# An antibody Fv against Entomospira nitrogen regulatory protein P-II

Target, nitrogen regulatory protein P-II from Entomospira: MSQQEKLYRIEIIANQAVRDEIIKEFTVIGCNHYTEIPLAYGKGRQEPKQGDSIWPETNIILIIYANHKTLLDIKSAIAIIKETFPHEGIKMFVLEQS

Starting Fv, numbered sequentially along each chain: VH: DVQLQESGPSLVKPSQTLSLTCSVTGDSITSRAWSWIRKFPGNRLEYMGFVNYLGDTRYNPSLKSRISITRDTSKNQYYLDLNSVTTEDTATYYCANRAQDYWGQGTLVTVSA VL: DIVLTQSPATLSVTPGNSVSLSCRASQSVDEYLHWYQQKSHESPRLLIKYAEYRESGIPSRFSGSGSGTDFTLSINSVETEDFGMYFCQQGESAPRTFGGGTKLEIK

This is the structural model for those sequences.
Amino acid sequence: MSQQEKLYRIEIIANQAVRDEIIKEFTVIGCNHYTEIPLAYGKGRQEPKQGDSIWPETNIILIIYANHKTLLDIKSAIAIIKETFPHEGIKMFVLEQS
Amino acid sequence: DVQLQESGPSLVKPSQTLSLTCSVTGDSITSRAWSWIRKFPGNRLEYMGFVNYLGDTRYNPSLKSRISITRDTSKNQYYLDLNSVTTEDTATYYCANRAQDYWGQGTLVTVSA
Amino acid sequence: DIVLTQSPATLSVTPGNSVSLSCRASQSVDEYLHWYQQKSHESPRLLIKYAEYRESGIPSRFSGSGSGTDFTLSINSVETEDFGMYFCQQGESAPRTFGGGTKLEIK
């Protein structure tokens, strides 16, 4: 069975610091239909360094409904951003719609 | 539509730096990521690396510190510098966008004494 | 690096007949396998992305299948303009790597 007919809900939770990089990748791959929650506060795992206080995370949330090809495009783009900015938090969740 | 054109010398001596230019028309070079790919005699292709739309680079580890990819956004050009070349660097060099759906026509560079 | 092995190295076919070209990866590349055509004195042309997705403008006689380590490019009813080199490329693991190519030639 071809994966081409399946639909996915994609949720990306990312640090504000990489927001513009992600949106630029979406433009490059032609991913023009997404919802952004532009400010989200989250309690994530933060490791205090040398006694530093816990730093609050300011995140965005991107929600995309996409076909299989667009999912693969997005996964590839996020992998490149993670390699370029390895210390910035980016999490991606994918749900197949049945 | 997007077009790419390689330019530079066709002959380079061993130990010198191979320098190529890719001129891009039909789009701004800041809107995409751009790659260099080469084809050796015998039809072997090698992905050399890319520069992204923010100016960050990734290189094939086989080329390590010999390779540099840069760009000039005012000229809409990006460049390849390959240092310390040997005859094994003789190849046809292509510029292409990172998605590899747009390619230049390629330029043959021969490395010989 | 992930090694892609293409077979056969040369495939002779009479126009109108159908062919299949093989690409095998040394480890799984999931769906991140792409197919290119390169005719003499031309640059490579992307045919198939992600194993099965035909690029815009590519004739429907080209199709791709496979996942993981074993991939096939099929050409139904080969036309005279189809002769040339065919390369697979993986994009799962850096650096991106290419197969050694299959030459499609007239029988």

All structures and binding changes described here were predicted by a computational model, and none was measured.

## CDR-L2 and the edge of CDR-H2

Round 1 tried light-chain Y53W, which was computed to be strongly unfavorable. The tyrosine, in CDR-L2, had rested against target Q4 and K69 and made a hydrogen bond to target H68. With tryptophan, the model could not place the antibody reliably. The larger ring may have fitted poorly, and it lacked the tyrosine hydroxyl, but there were no dependable new contacts to check either idea against.

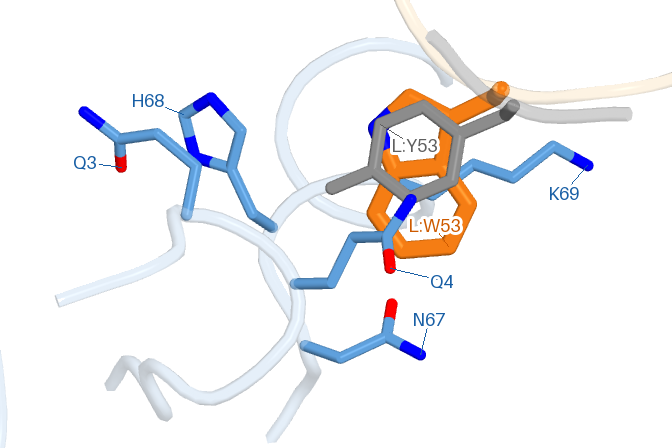
Light-chain Y53W is shown near target Q4, H68 and K69, with the old side chain gray, the new one orange and target residues blue. These views use one predicted model apiece and draw its polar contacts as dashes; some don't hold up in repeat predictions, and the text doesn't count them.

In round 2, heavy-chain D56I made no appreciable difference in silico. Aspartate and isoleucine both leaned on target T84 from CDR-H2. Elsewhere, gains such as a salt bridge from heavy-chain R98 to target E83 came with losses, including the one from light-chain K49 to target D73. The position seemed tolerant of either a charged or a nonpolar side chain, and the starting design remained the current lead.

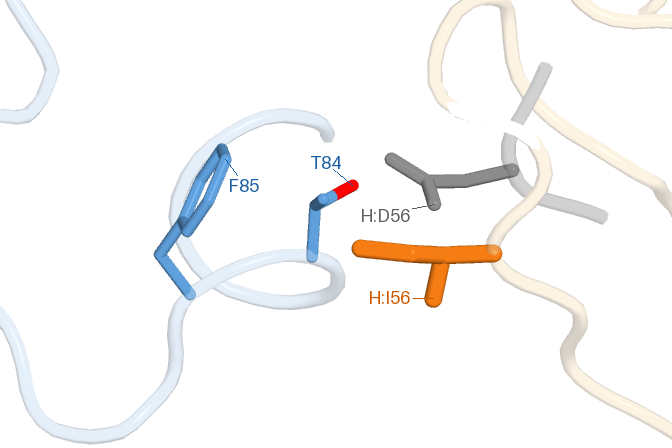
Heavy-chain D56I is shown beside target T84 and F85.

Round 3 brought light-chain E52S, which was expected to help binding and became the current lead. The CDR-L2 glutamate had only grazed target Q3, Q4 and H68, and the serine just brushed Q4. No new contact explained the gain. Possibly a small, neutral residue spared the cost of partly shielding from water a charge that had no partner.

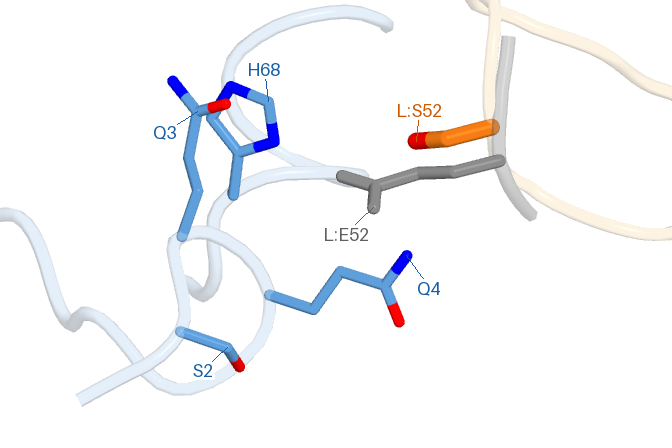
Light-chain E52S is shown with target S2, Q3, Q4 and H68.

## CDR-H3 and the tyrosines at position 53

With heavy-chain R98V in round 4, the antibody was far less likely to bind, by the model. This CDR-H3 arginine had formed a salt bridge with target E25 while lying against target I80. The valine variant gave no trustworthy binding arrangement. Short and uncharged, valine could offer neither the reach nor the charge for the acidic partner, which probably accounted for the loss.

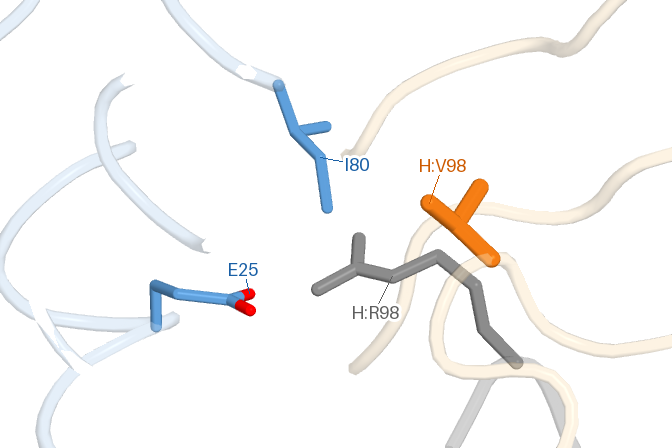
Heavy-chain R98V is shown with target E25 and I80.

Heavy-chain D101E, in round 5, was computed to be neutral and was not kept. Neither acid made lasting contact with the target from this part of CDR-H3, so an extra methylene had little to act on. The hydrogen bonds from heavy-chain Y53 to the backbone of target E21 and E25 disappeared without evident cost.

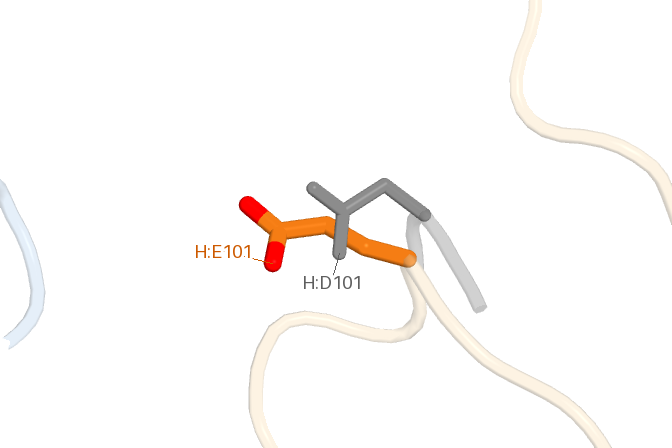
Heavy-chain D101E is shown with no target residue close enough to draw.

Round 6 tested heavy-chain Y53M, and it underperformed in silico. The CDR-H2 tyrosine had lain across target K24 and E25, hydrogen bonding to E25 and to the backbone of E21 and E25. Methionine instead touched target T27 and V28. Its flexible, nonpolar side chain apparently could not replace a flat ring carrying a hydrogen-bond donor.

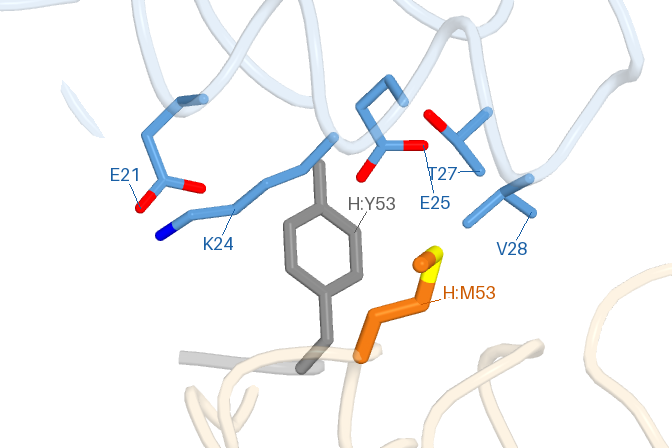
Heavy-chain Y53M is shown among target E21, K24, E25, T27 and V28.

In round 7, light-chain Y53T was expected to hurt binding badly. The tyrosine had sat against target Q4, H68 and K69, with its hydrogen bond to H68, and without it the model again found no convincing placement. Threonine kept a hydroxyl, but on a much shorter side chain. Taken with the tryptophan result, this suggested that the site needed tyrosine's particular combination of size and polar tip.

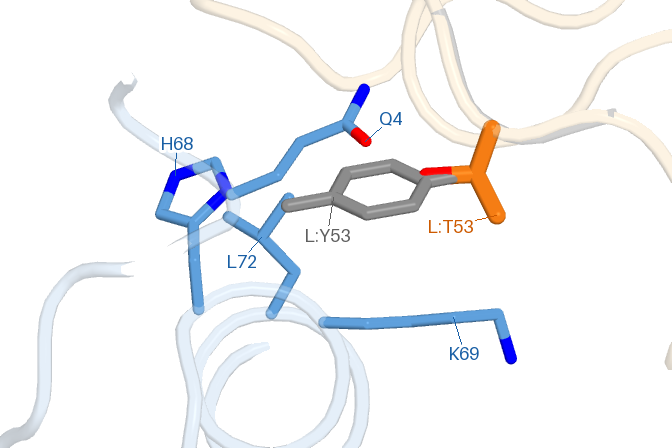
Light-chain Y53T, laid onto the earlier design's pose, is shown with target Q4, H68, K69 and L72.

## The helical surfaces around target K24, E25 and L72

Heavy-chain L54F, the mutation in round 8, outperformed the current lead in silico and replaced it, carrying light-chain E52S forward. Leucine at this CDR-H2 position had contacted only target E21, whereas phenylalanine spread over target D20, E21 and K24. Although those helical residues are charged, their side chains have hydrocarbon stretches on which a ring can rest, and the broader coverage probably produced the gain. Neighboring heavy-chain Y53 lost its hydrogen bonds to the target backbone, which had already looked dispensable in round 5.

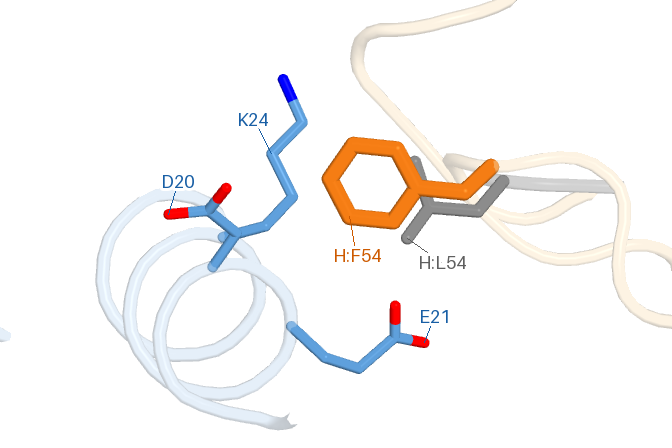
Heavy-chain L54F is shown against target D20, E21 and K24.

Round 9 introduced light-chain Y32N, which left predicted binding about where it was. The CDR-L1 tyrosine had pressed against target L72 and hydrogen bonded to its backbone. Asparagine made only a glancing contact with target S76, while light-chain Y50 gained packing on that same serine, perhaps in compensation. The tyrosine's contacts thus seemed replaceable, but the current lead stayed unchanged.

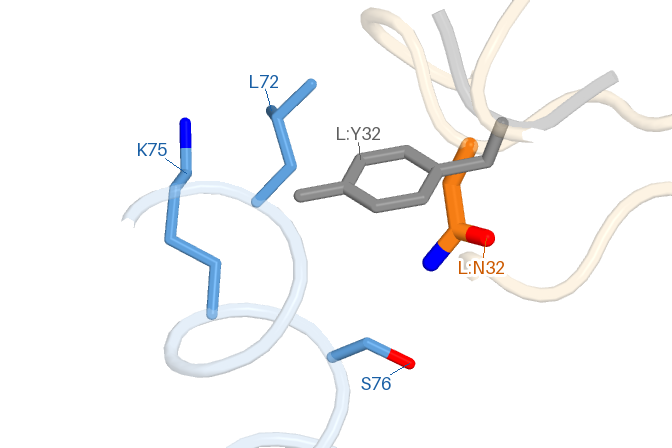
Light-chain Y32N is shown near target L72, K75 and S76.

The model judged heavy-chain R98K, in round 10, to be strongly unfavorable. Lysine preserved the contact with target I80 but not the arginine's salt bridge to target E25. A positive charge alone was therefore insufficient. Together with the valine result, this pointed to arginine's reach and broad guanidinium group as the likely requirements for engaging E25.

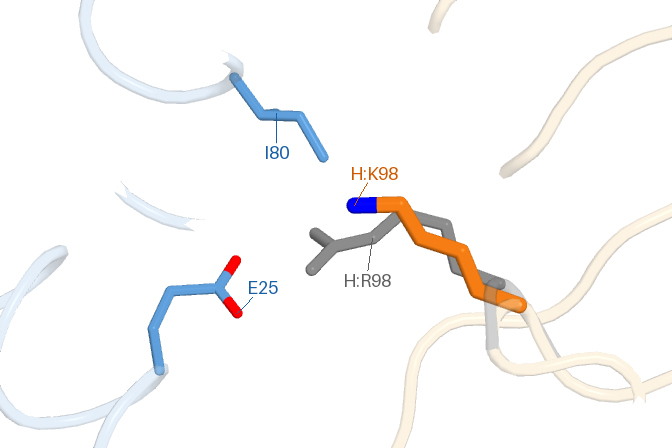
Heavy-chain R98K is shown with target E25 and I80.

Round 11 applied heavy-chain Y53M to the lead that now contained heavy-chain F54, and the variant was much less likely to bind, by the model. The tyrosine had covered target K24, E25 and V28 and hydrogen bonded to E25, while methionine again touched only T27 and V28. The antibody also moved on the target. Heavy-chain F54 lost contact with target E21, heavy-chain R58 lost its hydrogen bond to the target E83 backbone, and light-chain K49 lost its salt bridge to target D73. Losses across both chains suggested that the tyrosine helped position the whole Fv.

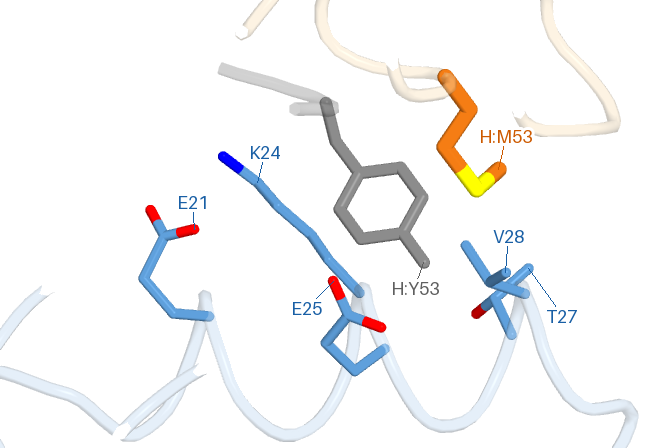
Heavy-chain Y53M is shown with target E21, K24, E25, T27 and V28.

In round 12, light-chain Y32F was computed to be favorable, and it joined the current lead. Removing the hydroxyl gave up the hydrogen bond to the target L72 backbone, but the ring stayed on L72 and now also met target K75. Heavy-chain R58 lost its hydrogen bond to the target E83 backbone. Since asparagine had been tolerated here, a ring was not essential. The gain more likely came from a wholly nonpolar side chain fitting against the leucine and the lysine's hydrocarbon stem.

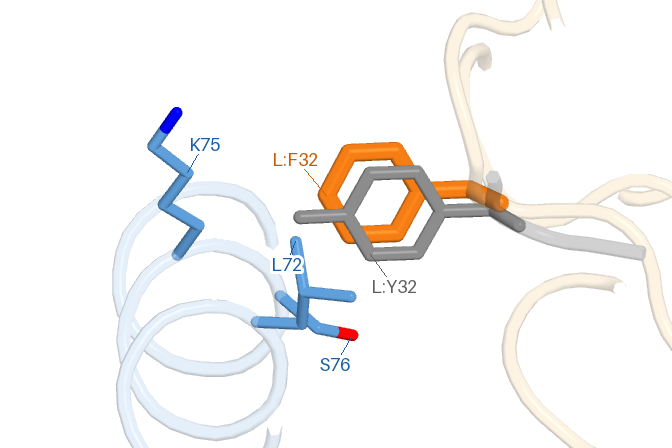
Light-chain Y32F is shown beside target L72, K75 and S76.

## The CDR-H2 loop

Heavy-chain Y53M returned in round 13, now alongside light-chain F32, and was expected to hurt binding. Methionine once more traded the tyrosine's hold on target K24 and E25 for contact with T27, keeping V28. Heavy-chain R58 gained a hydrogen bond to target T84, but the heavy-chain T30 backbone lost its bond to target K24, and heavy-chain F50 and F54 came away from target I80 and D20, respectively. The tyrosine appeared to support its neighbors' contacts as well as its own.

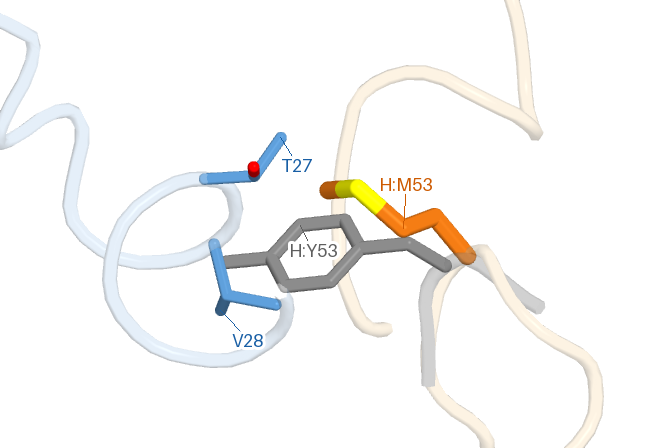
Heavy-chain Y53M is shown with target T27 and V28, with the old binder laid onto the new pose.

Round 14 tried heavy-chain N52A, which performed on a par with the current lead in silico and was set aside. Asparagine had only skimmed target E21, T84 and F85, and alanine still skimmed the first two. Heavy-chain Y53 gained contact with target E21 and heavy-chain R58 regained its bond to the target E83 backbone, while light-chain Y50 slipped off target K69. The asparagine side chain seemed to contribute little.

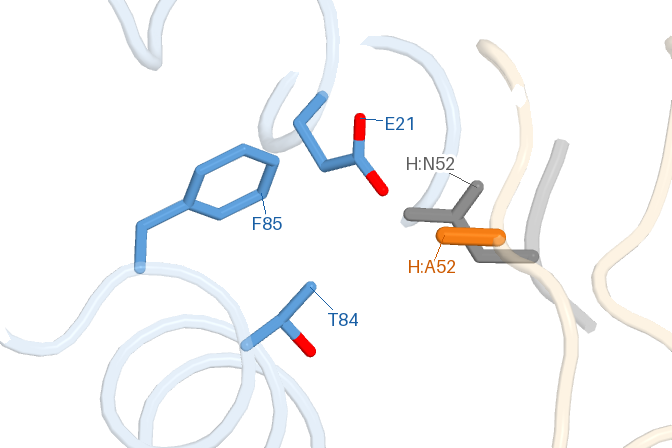
Heavy-chain N52A is shown near target E21, T84 and F85.

Heavy-chain F54A made the antibody less likely to bind, by the model, in round 15. Where the ring had covered target D20, E21 and K24, alanine scarcely reached E21. The heavy-chain T30 bond to target K24 and the heavy-chain D56 contact with target F85 also vanished. Phenylalanine had now surpassed both leucine and alanine, consistent with this site rewarding a broad nonpolar surface.

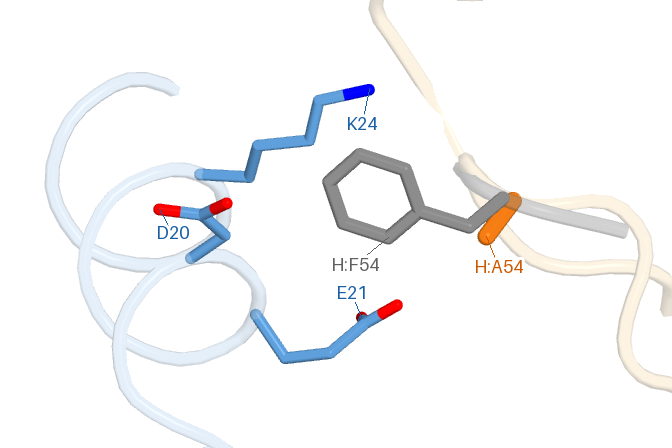
Heavy-chain F54A is shown with target D20, E21 and K24.

In round 16, heavy-chain Y53R underperformed by a wide margin in silico. Like tyrosine, arginine lay against target K24, E25 and V28, and it replaced the hydrogen bond to E25 with a salt bridge. Heavy-chain R58 also gained a bond to the target E83 backbone. However, heavy-chain T30, F50 and F54 lost the same contacts as in round 13. As with methionine, a flexible side chain may have failed to brace the surrounding interface, and the added charge near target K24 may have been a further liability.

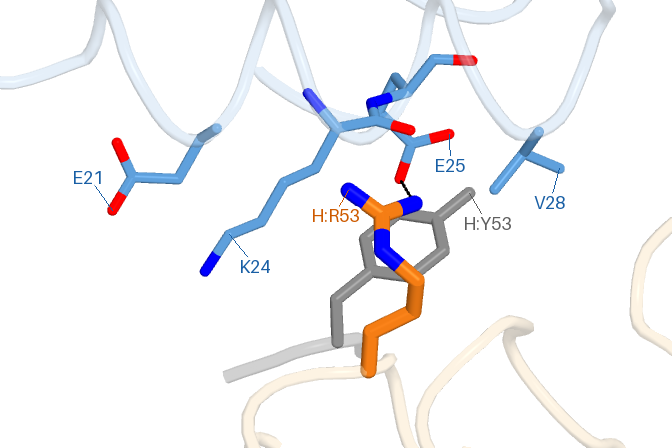
Heavy-chain Y53R is shown among target E21, K24, E25 and V28.

## The resulting antibody

The best design overall was the round 12 lead, combining light-chain E52S, heavy-chain L54F and light-chain Y32F. It far outperformed the starting Fv in silico, and its interface was predicted with confidence.

Final Fv: VH: DVQLQESGPSLVKPSQTLSLTCSVTGDSITSRAWSWIRKFPGNRLEYMGFVNYFGDTRYNPSLKSRISITRDTSKNQYYLDLNSVTTEDTATYYCANRAQDYWGQGTLVTVSA VL: DIVLTQSPATLSVTPGNSVSLSCRASQSVDEFLHWYQQKSHESPRLLIKYASYRESGIPSRFSGSGSGTDFTLSINSVETEDFGMYFCQQGESAPRTFGGGTKLEIK

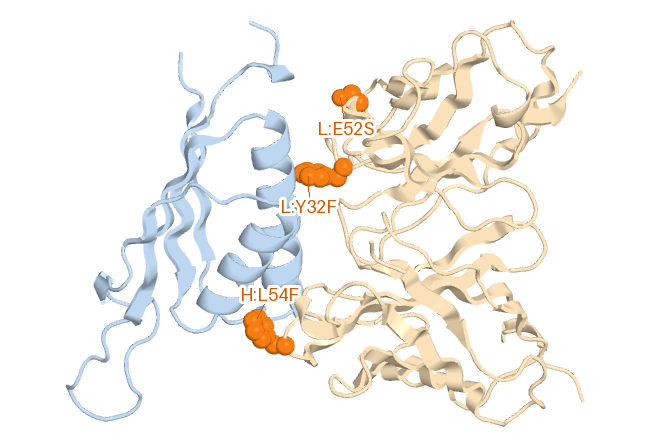
The whole final complex is shown with the target pale blue, the antibody pale orange and the side chains that differ from the start as orange spheres.

## What this target wants from a binder

The predictions favored three anchors: heavy-chain R98 pairing with target E25 beside I80, heavy-chain Y53 covering target K24, E25 and V28, and light-chain Y53 hydrogen bonding to target H68. Every replacement tried at these positions was computed to be unfavorable, even lysine for arginine and tryptophan for tyrosine. Light-chain K49 and Y50 also engaged target D73, though neither was mutated to test its importance.

Around those anchors, the model preferred phenylalanine at heavy-chain 54, over target D20, E21 and K24, and at light-chain 32, against target L72 and K75. It favored a small, neutral serine over glutamate at light-chain 52, and was indifferent to the mutations tried at heavy-chain 52, 56 and 101. The predictions argued against shrinking heavy-chain 54 and against giving up an anchoring tyrosine for a flexible side chain, even one that offered a new salt bridge.